The target is the LiaF-like C-terminal domain of a cell wall-active antibiotics response protein from an unclassified Tessaracoccus: MSGRDIVLESGTRDWGNLAFWGGNNIDLTQAMGPGRIVTLTLHAIMGGNNVFVPEGVRVIDQSVAIMAGNDIKRRAQGDGSNGTLVLKGFLWWGGNDVKLAE

The starting binder is a 78-residue minibinder: NPMSKKERHERAERIRFPAALAVKITLRYARERGLPGTVRYLEGLLRELEEAPDEEAEEVAESAAEKAQAIYLRIMNN

Predicted complex (target, then binder):
């Protein structure tokens, strides 16, 4: 997937940023894997990130939102065979998109 | 055009609020991590944002938010 800003390394367990009128493209294809739990604490203020996951990732959204929300694409929601992604953070008039990496 | 002074002030406040929120989020984490120099710096950003003239509000807000973003990234990811 071209255009990715940030590729999280294998072994990453926790990561986060604060998006303000913008965001990053975050690639989790190296970080996810069977039995792994990756937690992203992504604060978004009038913006948000694109988060790219491999197939089979179970996505759990624990974010707190005001006039906001994360958008987890149907194809990005897996059964957990390739790990679990936990989303945390405060969302204010924005949010993150979780998409399948292709 | 001459927007009224009141109209300029209200626009400036709409710009300051989101930037202040970004700084305040980062400030919470700096306090939790026990980083007094960083806390003082972030508190300074809030004062600068509050005290900036209305005609400078956008520039000061963008600068404060960018600095808060950079600090947050460092604190949270070591």
């Amino acid at each position: 997937m071209s255009g990715r800003d940030i590729v999280l390394e294998s072994g990453t367990r926790d990561w986060g940023n604060l998006a303000f009128w913008g965001g990053n493209n975050i690639d989790l294809t190296q970080a996810m894997g069977p039995g792994r739990i990756v937690t992203l604490t992504l604060h978004a203020i009038m913006g948000g990130n694109n988060v790219f996951v491999p197939e089979g990732v179970r996505v759990i959204d624990q974010s707190v939102a005001i006039m906001a929300g994360n958008d987890i694409k149907r194809r990005a929601q897996g059964d957990g065979s390739n790990g679990t992604l936990v989303l945390k953070g405060f969302l204010w008039w924005g949010g993150n998109d979780v998409k399948l990496a292709e | 055009n001459p927007m009224s002074k009141k109209e300029r002030h209200e626009r400036a406040e709409r710009i300051r609020f989101p930037a202040a929120l970004a700084v305040k989020i980062t400030l919470r984490y700096a306090r939790e991590r026990g980083l007094p120099g960083t806390v003082r710096y972030l508190e300074g950003l809030l004062r600068e944002l509050e005290e900036a003239p209305d005609e400078e509000a956008e520039e000061v807000a963008e600068s404060a938010a960018e600095k808060a973003q950079a600090i947050y990234l460092r604190i949270m990811n070591n």

The site is a largely nonpolar strand surface comprising the target's Trp15 through Phe20, Thr41, His43, Ile45, Phe90 and Trp92, with Trp21 in a neighboring loop. The binder covers it with helices 1 and 3. All structures and effects described here come from computer prediction, not measurement. Mutations are always in the binder, and the residues they touch are the target's.

The first trial puts valine in place of Ala22, a helix 1 residue resting on the target's Leu18. Predicted binding is unchanged. Valine also reaches Phe20 and Ile45, but the binder's Gln69 loses Phe20, so gains and losses may cancel.

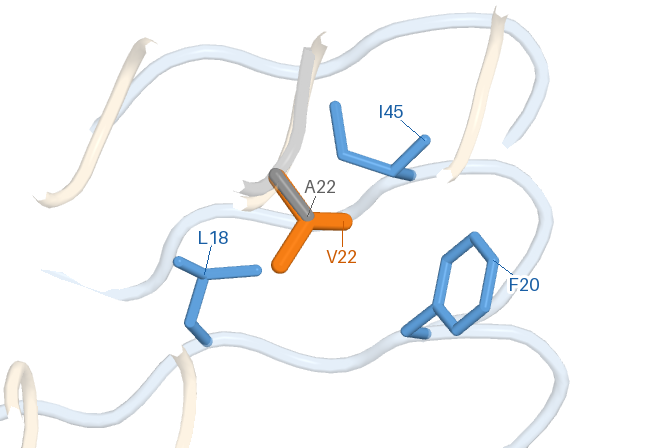
Valine in place of Ala22 near the target's Leu18, Phe20 and Ile45, with the old side chain gray, the new one orange and target residues blue. These views use one predicted model apiece and draw its polar contacts as dashes; the text goes by what most predictions agree on, which may be fewer bonds.

Next, helix 3 takes tyrosine in place of Gln69, glycine in place of Leu73 and histidine in place of Asn77. Gln69 and Asn77 hydrogen-bond to the target's backbone at Leu18 and Gly16, respectively, while Leu73 lies against Trp15 and Asn17. The variant ranks far worse, with no reliable binding arrangement. Losing the backbone bonds could explain this, as could glycine weakening the helix.

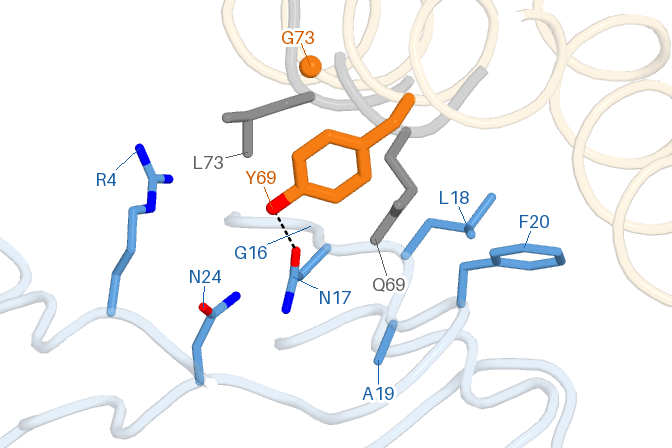
Tyrosine in place of Gln69 and glycine in place of Leu73, beside target residues Gly16 through Phe20.

Serine in place of Pro18 changes a helix 1 residue nestled against the target's Phe20, Met46 and Trp92. This ranks worse. Serine keeps only Phe20, and new contacts elsewhere apparently fail to make up for the lost nonpolar packing in this design.

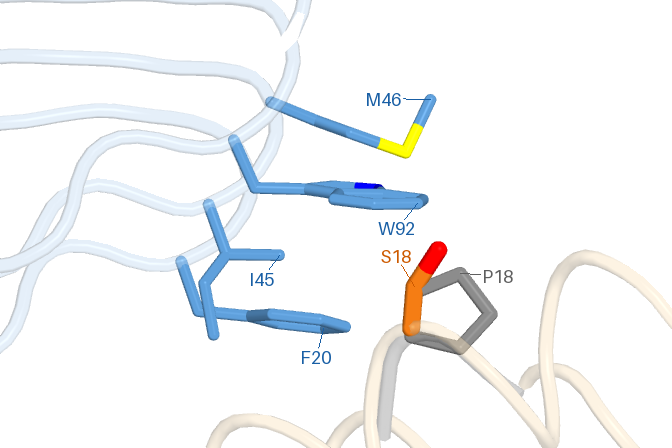
Serine in place of Pro18, with the target's Phe20, Ile45, Met46 and Trp92.

Another trial combines phenylalanine in place of Pro18, tryptophan in place of Leu21 and tryptophan in place of Thr26, all in helix 1. Leu21 sits on the target's Ile45 and Trp92, while Thr26 only grazes Leu18. Predicted binding is much weaker, and the binder's placement becomes uncertain. So much aromatic bulk probably holds the helix off the surface.

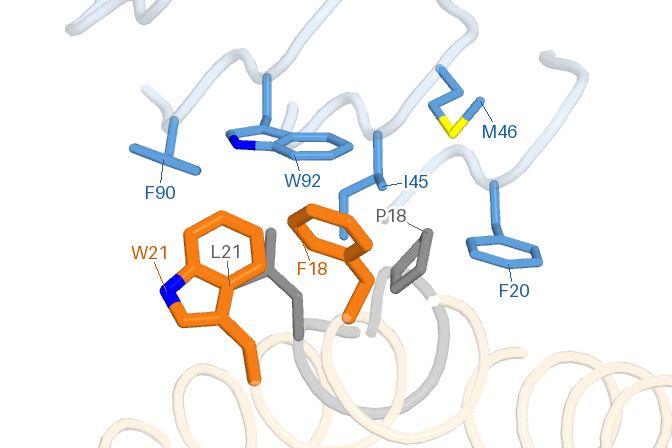
Phenylalanine in place of Pro18 and tryptophan in place of Leu21, overlaid on the earlier pose near the target's Phe20, Ile45 and Trp92.

Valine in place of Pro18 is then paired with arginine in place of Leu21, changing two residues that share the target's Trp92. The calculation strongly disfavors the pair and finds no dependable complex. A charge in this greasy patch is a plausible cause, though valine may contribute.

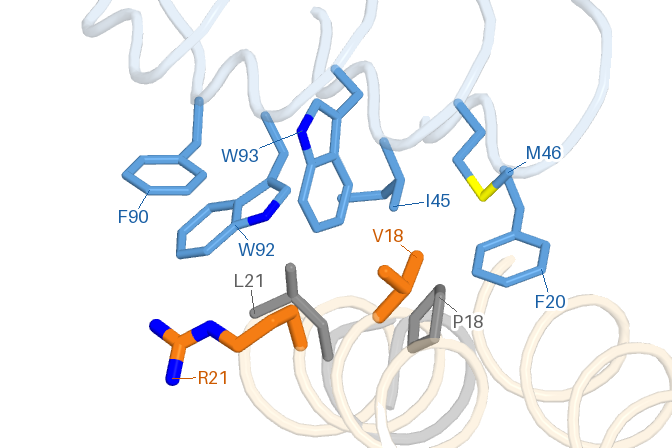
Valine in place of Pro18 and arginine in place of Leu21, near the target's Ile45, Phe90 and Trp92.

Lysine in place of Pro18 comes with isoleucine in place of Ala19 and tryptophan in place of Gln69. All three original residues meet the target's Phe20, the binder's Ala19 only lightly. This ranks far worse, leaving the docking unresolved. Crowding around Phe20 and loss of the glutamine's backbone bond are both possible reasons.

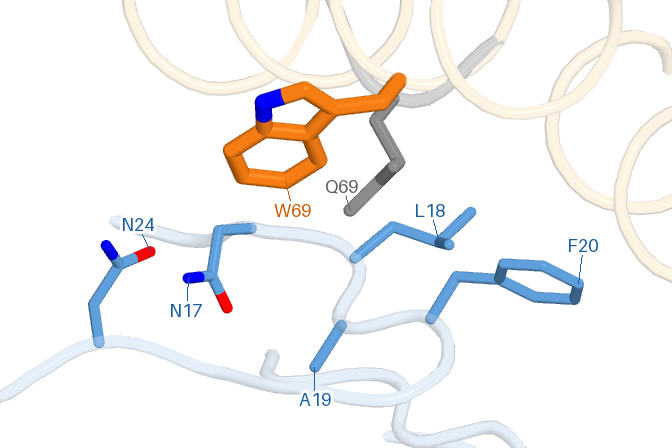
Tryptophan in place of Gln69, overlaid on the earlier pose beside the target's Asn17, Leu18 and Phe20.

Lysine in place of Pro18 is also tried with threonine in place of Ala22 and glutamine in place of Ile25. Ala22 and Ile25 both touch the target's Leu18, and Ile25 also covers His43 and Ile45. Predicted binding is sharply reduced, with no trustworthy pose. Together, the mutations probably make this face of helix 1 too polar.

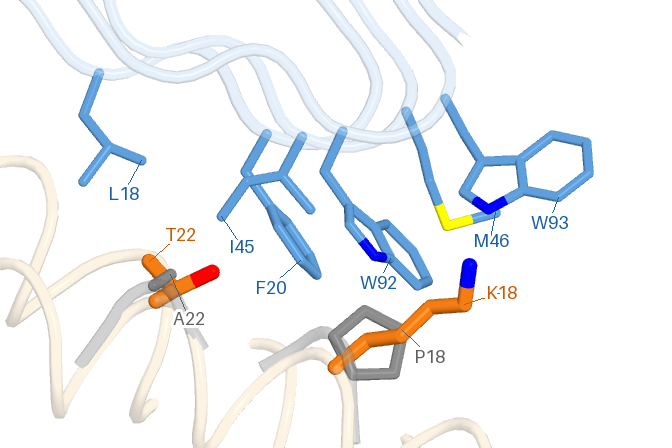
Lysine in place of Pro18 and threonine in place of Ala22, overlaid on the earlier pose near the target's Leu18, Phe20 and Trp92.

The next trial has methionine in place of Ile15, which has no stable target contact, and phenylalanine in place of Tyr72. That helix 3 tyrosine lies on the target's Asn17, Leu18 and His43, hydrogen-bonding to His43 and the Thr41 backbone. Predicted binding is stronger, and this becomes the running best. Phenylalanine gives up the bonds, keeps the packing and adds Gly16, while Met15 makes no lasting contact. The ring may matter more than its hydroxyl, but neither mutation is tested alone.

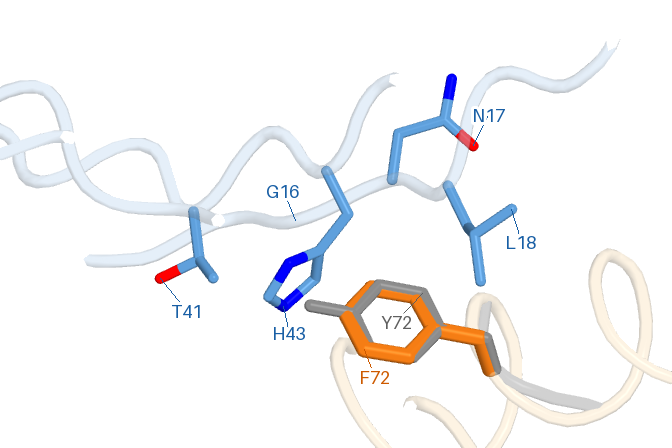
Phenylalanine in place of Tyr72, among the target's Gly16, Asn17, Leu18, Thr41 and His43.

On that design, histidine in place of Leu73 changes a residue leaning on the target's Trp15. The calculation favors it, so it joins the running best. Histidine touches the same tryptophan, and the contacts do not explain the gain. A polar ring may simply suit this edge of the site.

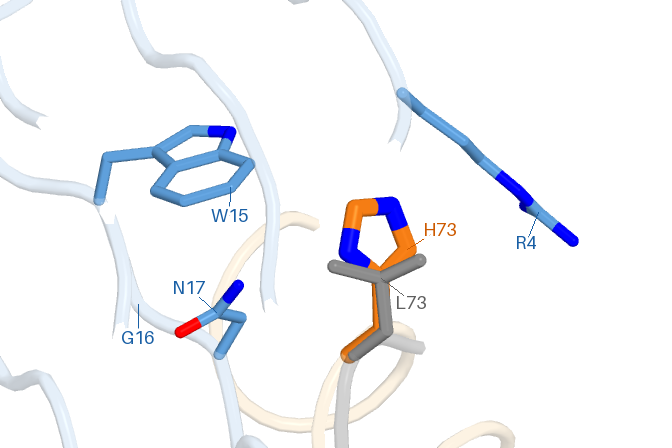
Histidine in place of Leu73, near the target's Trp15, Gly16 and Asn17.

Methionine in place of Arg14, a helix 1 residue with no regular target partner, accompanies valine in place of Ala22, over the target's Leu18. The result is level with the running best, which stays. Valine again adds Phe20 and Ile45, Met14 finds no partner, and the binder's Leu21 loses a contact with Phe90.

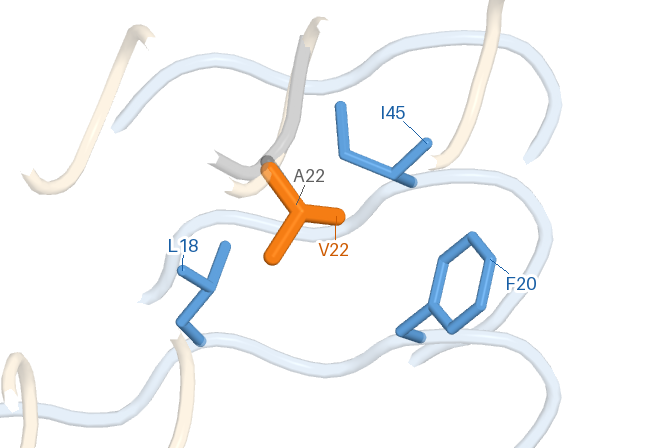
Valine in place of Ala22, with the target's Leu18, Phe20 and Ile45.

Alanine in place of Thr26 alters a marginal contact with the target's Leu18, while aspartate in place of Glu50 lies in helix 2, off the interface. Predicted binding is about the same, and neither is kept. Ala26 no longer reaches Leu18 and the binder's Ala22 slips off it too, suggesting these light contacts contribute little.

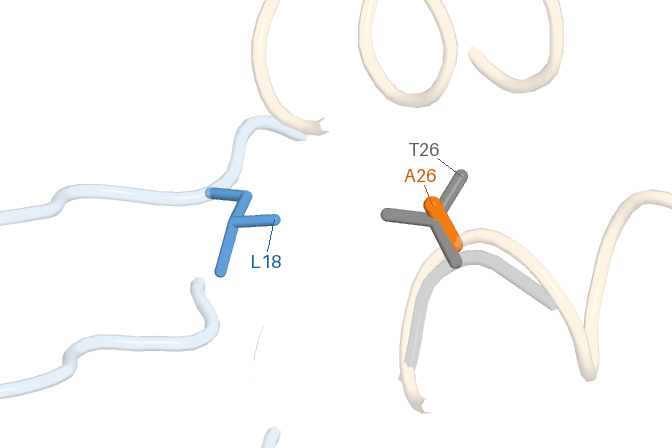
Alanine in place of Thr26, beside the target's Leu18.

Glutamine in place of Tyr29 is combined with phenylalanine in place of Ala65. Tyr29, in helix 1, touches and hydrogen-bonds to the target's His43, while Ala65, in helix 3, sits against Phe20. The pair is expected to hurt badly, and no clear binding mode emerges. Either losing the tyrosine or forcing a ring into alanine's space could be responsible.

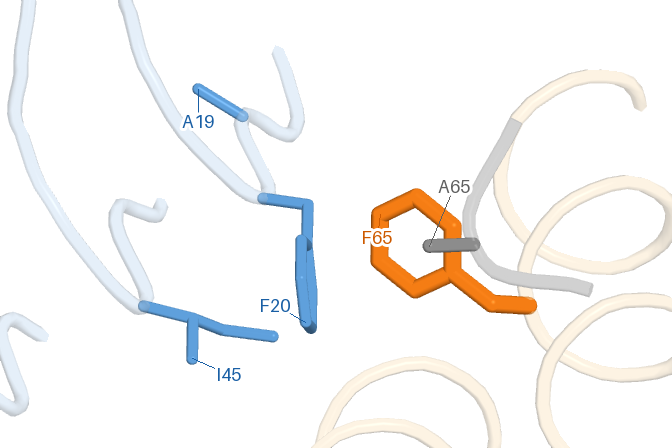
Phenylalanine in place of Ala65, near the target's Ala19, Phe20 and Ile45.

Aspartate in place of Gln69 changes only the residue that bonds to the target's Leu18 backbone and rests on Leu18 and Phe20. Predicted binding is weaker. Aspartate turns instead to the target's Met1, bonding to its backbone. Being shorter and lacking an amide donor, it probably cannot reproduce glutamine's hold on the strand.

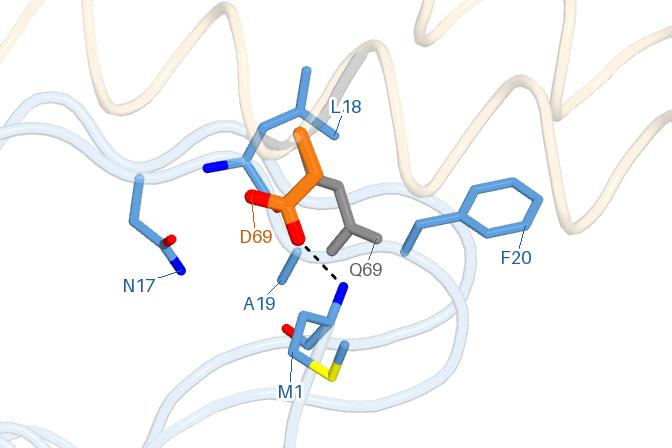
Aspartate in place of Gln69, with the target's Met1, Leu18 and Phe20.

Leucine in place of Met3, in a loop clear of the target, joins serine in place of Pro18 and valine in place of Ala22. The proline still meets the target's Phe20, Met46 and Trp92, and the alanine Leu18. The variant ranks about the same and is not carried forward. Serine only brushes its neighbors, while valine extends to Phe20 and Ile45, perhaps compensating.

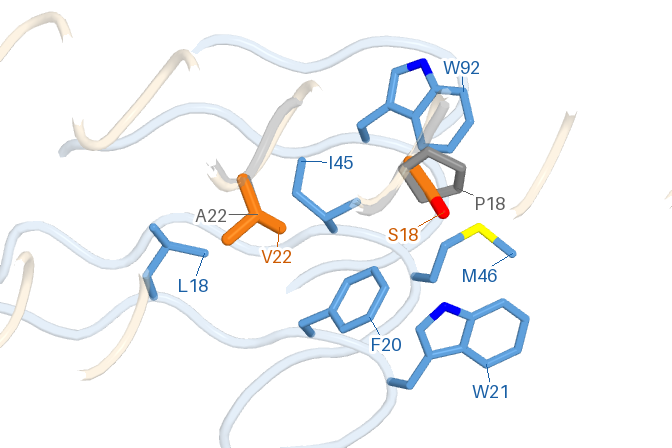
Serine in place of Pro18 and valine in place of Ala22, near the target's Leu18, Phe20, Ile45 and Trp92.

Tyrosine in place of Ile25 changes a residue now seated on the target's Leu18 and His43. Predicted binding falls steeply, and the model cannot settle on a complex. The long, rigid ring probably does not fit where isoleucine does.

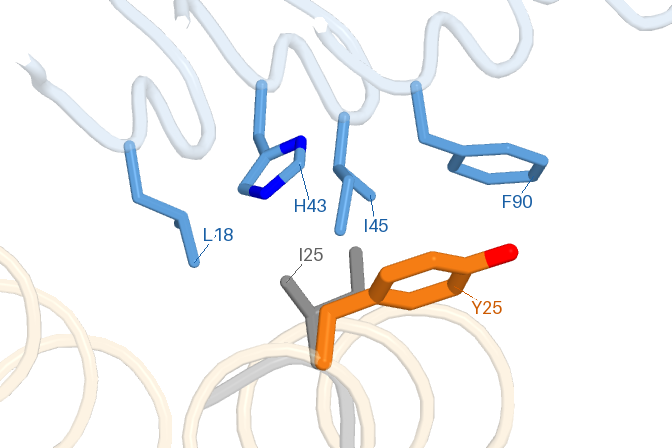
Tyrosine in place of Ile25, among the target's Leu18, His43, Ile45 and Phe90.

Phenylalanine in place of Ala22 enlarges the side chain facing the target's Leu18. It ranks far worse, with no convincing placement of the binder. Since valine is tolerated here, the likely problem is size.

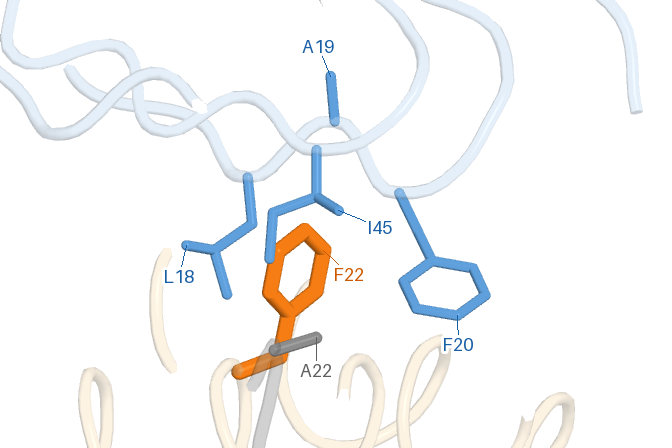
Phenylalanine in place of Ala22, near the target's Leu18, Phe20 and Ile45.

Methionine in place of Arg14 and serine in place of Pro18 are tried with arginine in place of Ser63, in helix 3. Of the old residues, only proline consistently touches the target, at Phe20, Met46 and Trp92. Predicted binding is improved, giving a new running best. Ser18 now hydrogen-bonds to the target's Trp21, Met14 lies against Trp21 and Trp92, and Arg63 has no steady contact. Neither Met14 nor Ser18 brings a gain in earlier trials, so they may work together, with serine allowing methionine to reach the tryptophans. A role for Arg63 cannot be excluded.

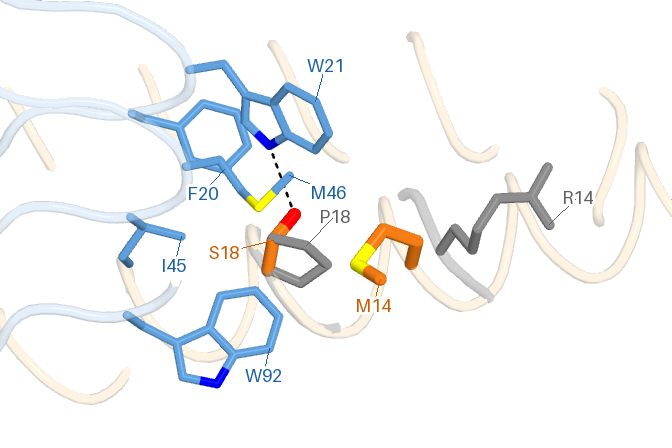
Serine in place of Pro18 and methionine in place of Arg14, with the target's Phe20, Trp21 and Trp92.

That design is the overall best, ranking far better than the start with a confidently predicted interface. It carries Met14, Met15, Ser18, Arg63, Phe72 and His73: NPMSKKERHERAEMMRFSAALAVKITLRYARERGLPGTVRYLEGLLRELEEAPDEEAEEVAERAAEKAQAIFHRIMNN

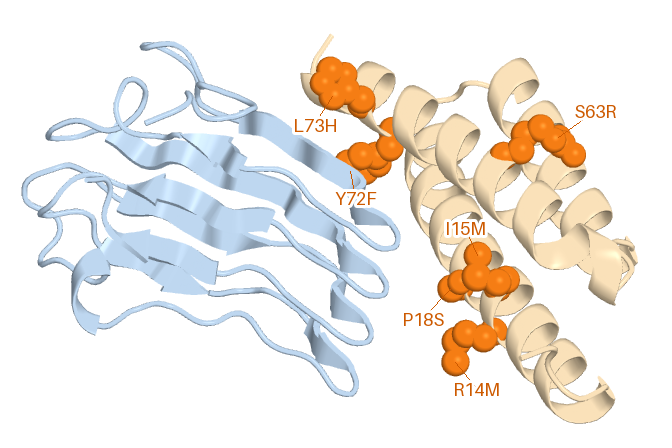
The final complex, with the target pale blue, the binder pale orange and side chains that differ from the start as orange spheres.

For this target, the predictions favor a mostly nonpolar helix 1 face. The binder's Met14, Met15, Phe17 and Leu21 cover the target's Phe20, Trp21 and Trp92, while Ile25 and Tyr29 meet His43. Binder position 18 suits proline, or serine in the company of Met14 and Arg63, and position 22 accepts alanine or valine.

On helix 3, the favored design keeps a small Ala65 against the target's Phe20, the amides Gln69 and Asn77 bonded to the target's backbone, a phenylalanine at 72 over Leu18 and His43, and histidine at 73. The clearest things the calculation disfavors are phenylalanine at 22, tyrosine at 25 and aspartate at 69. Combined mutations also suggest avoiding added bulk or charge at binder positions 18 and 21, and bulk at 65 and 69.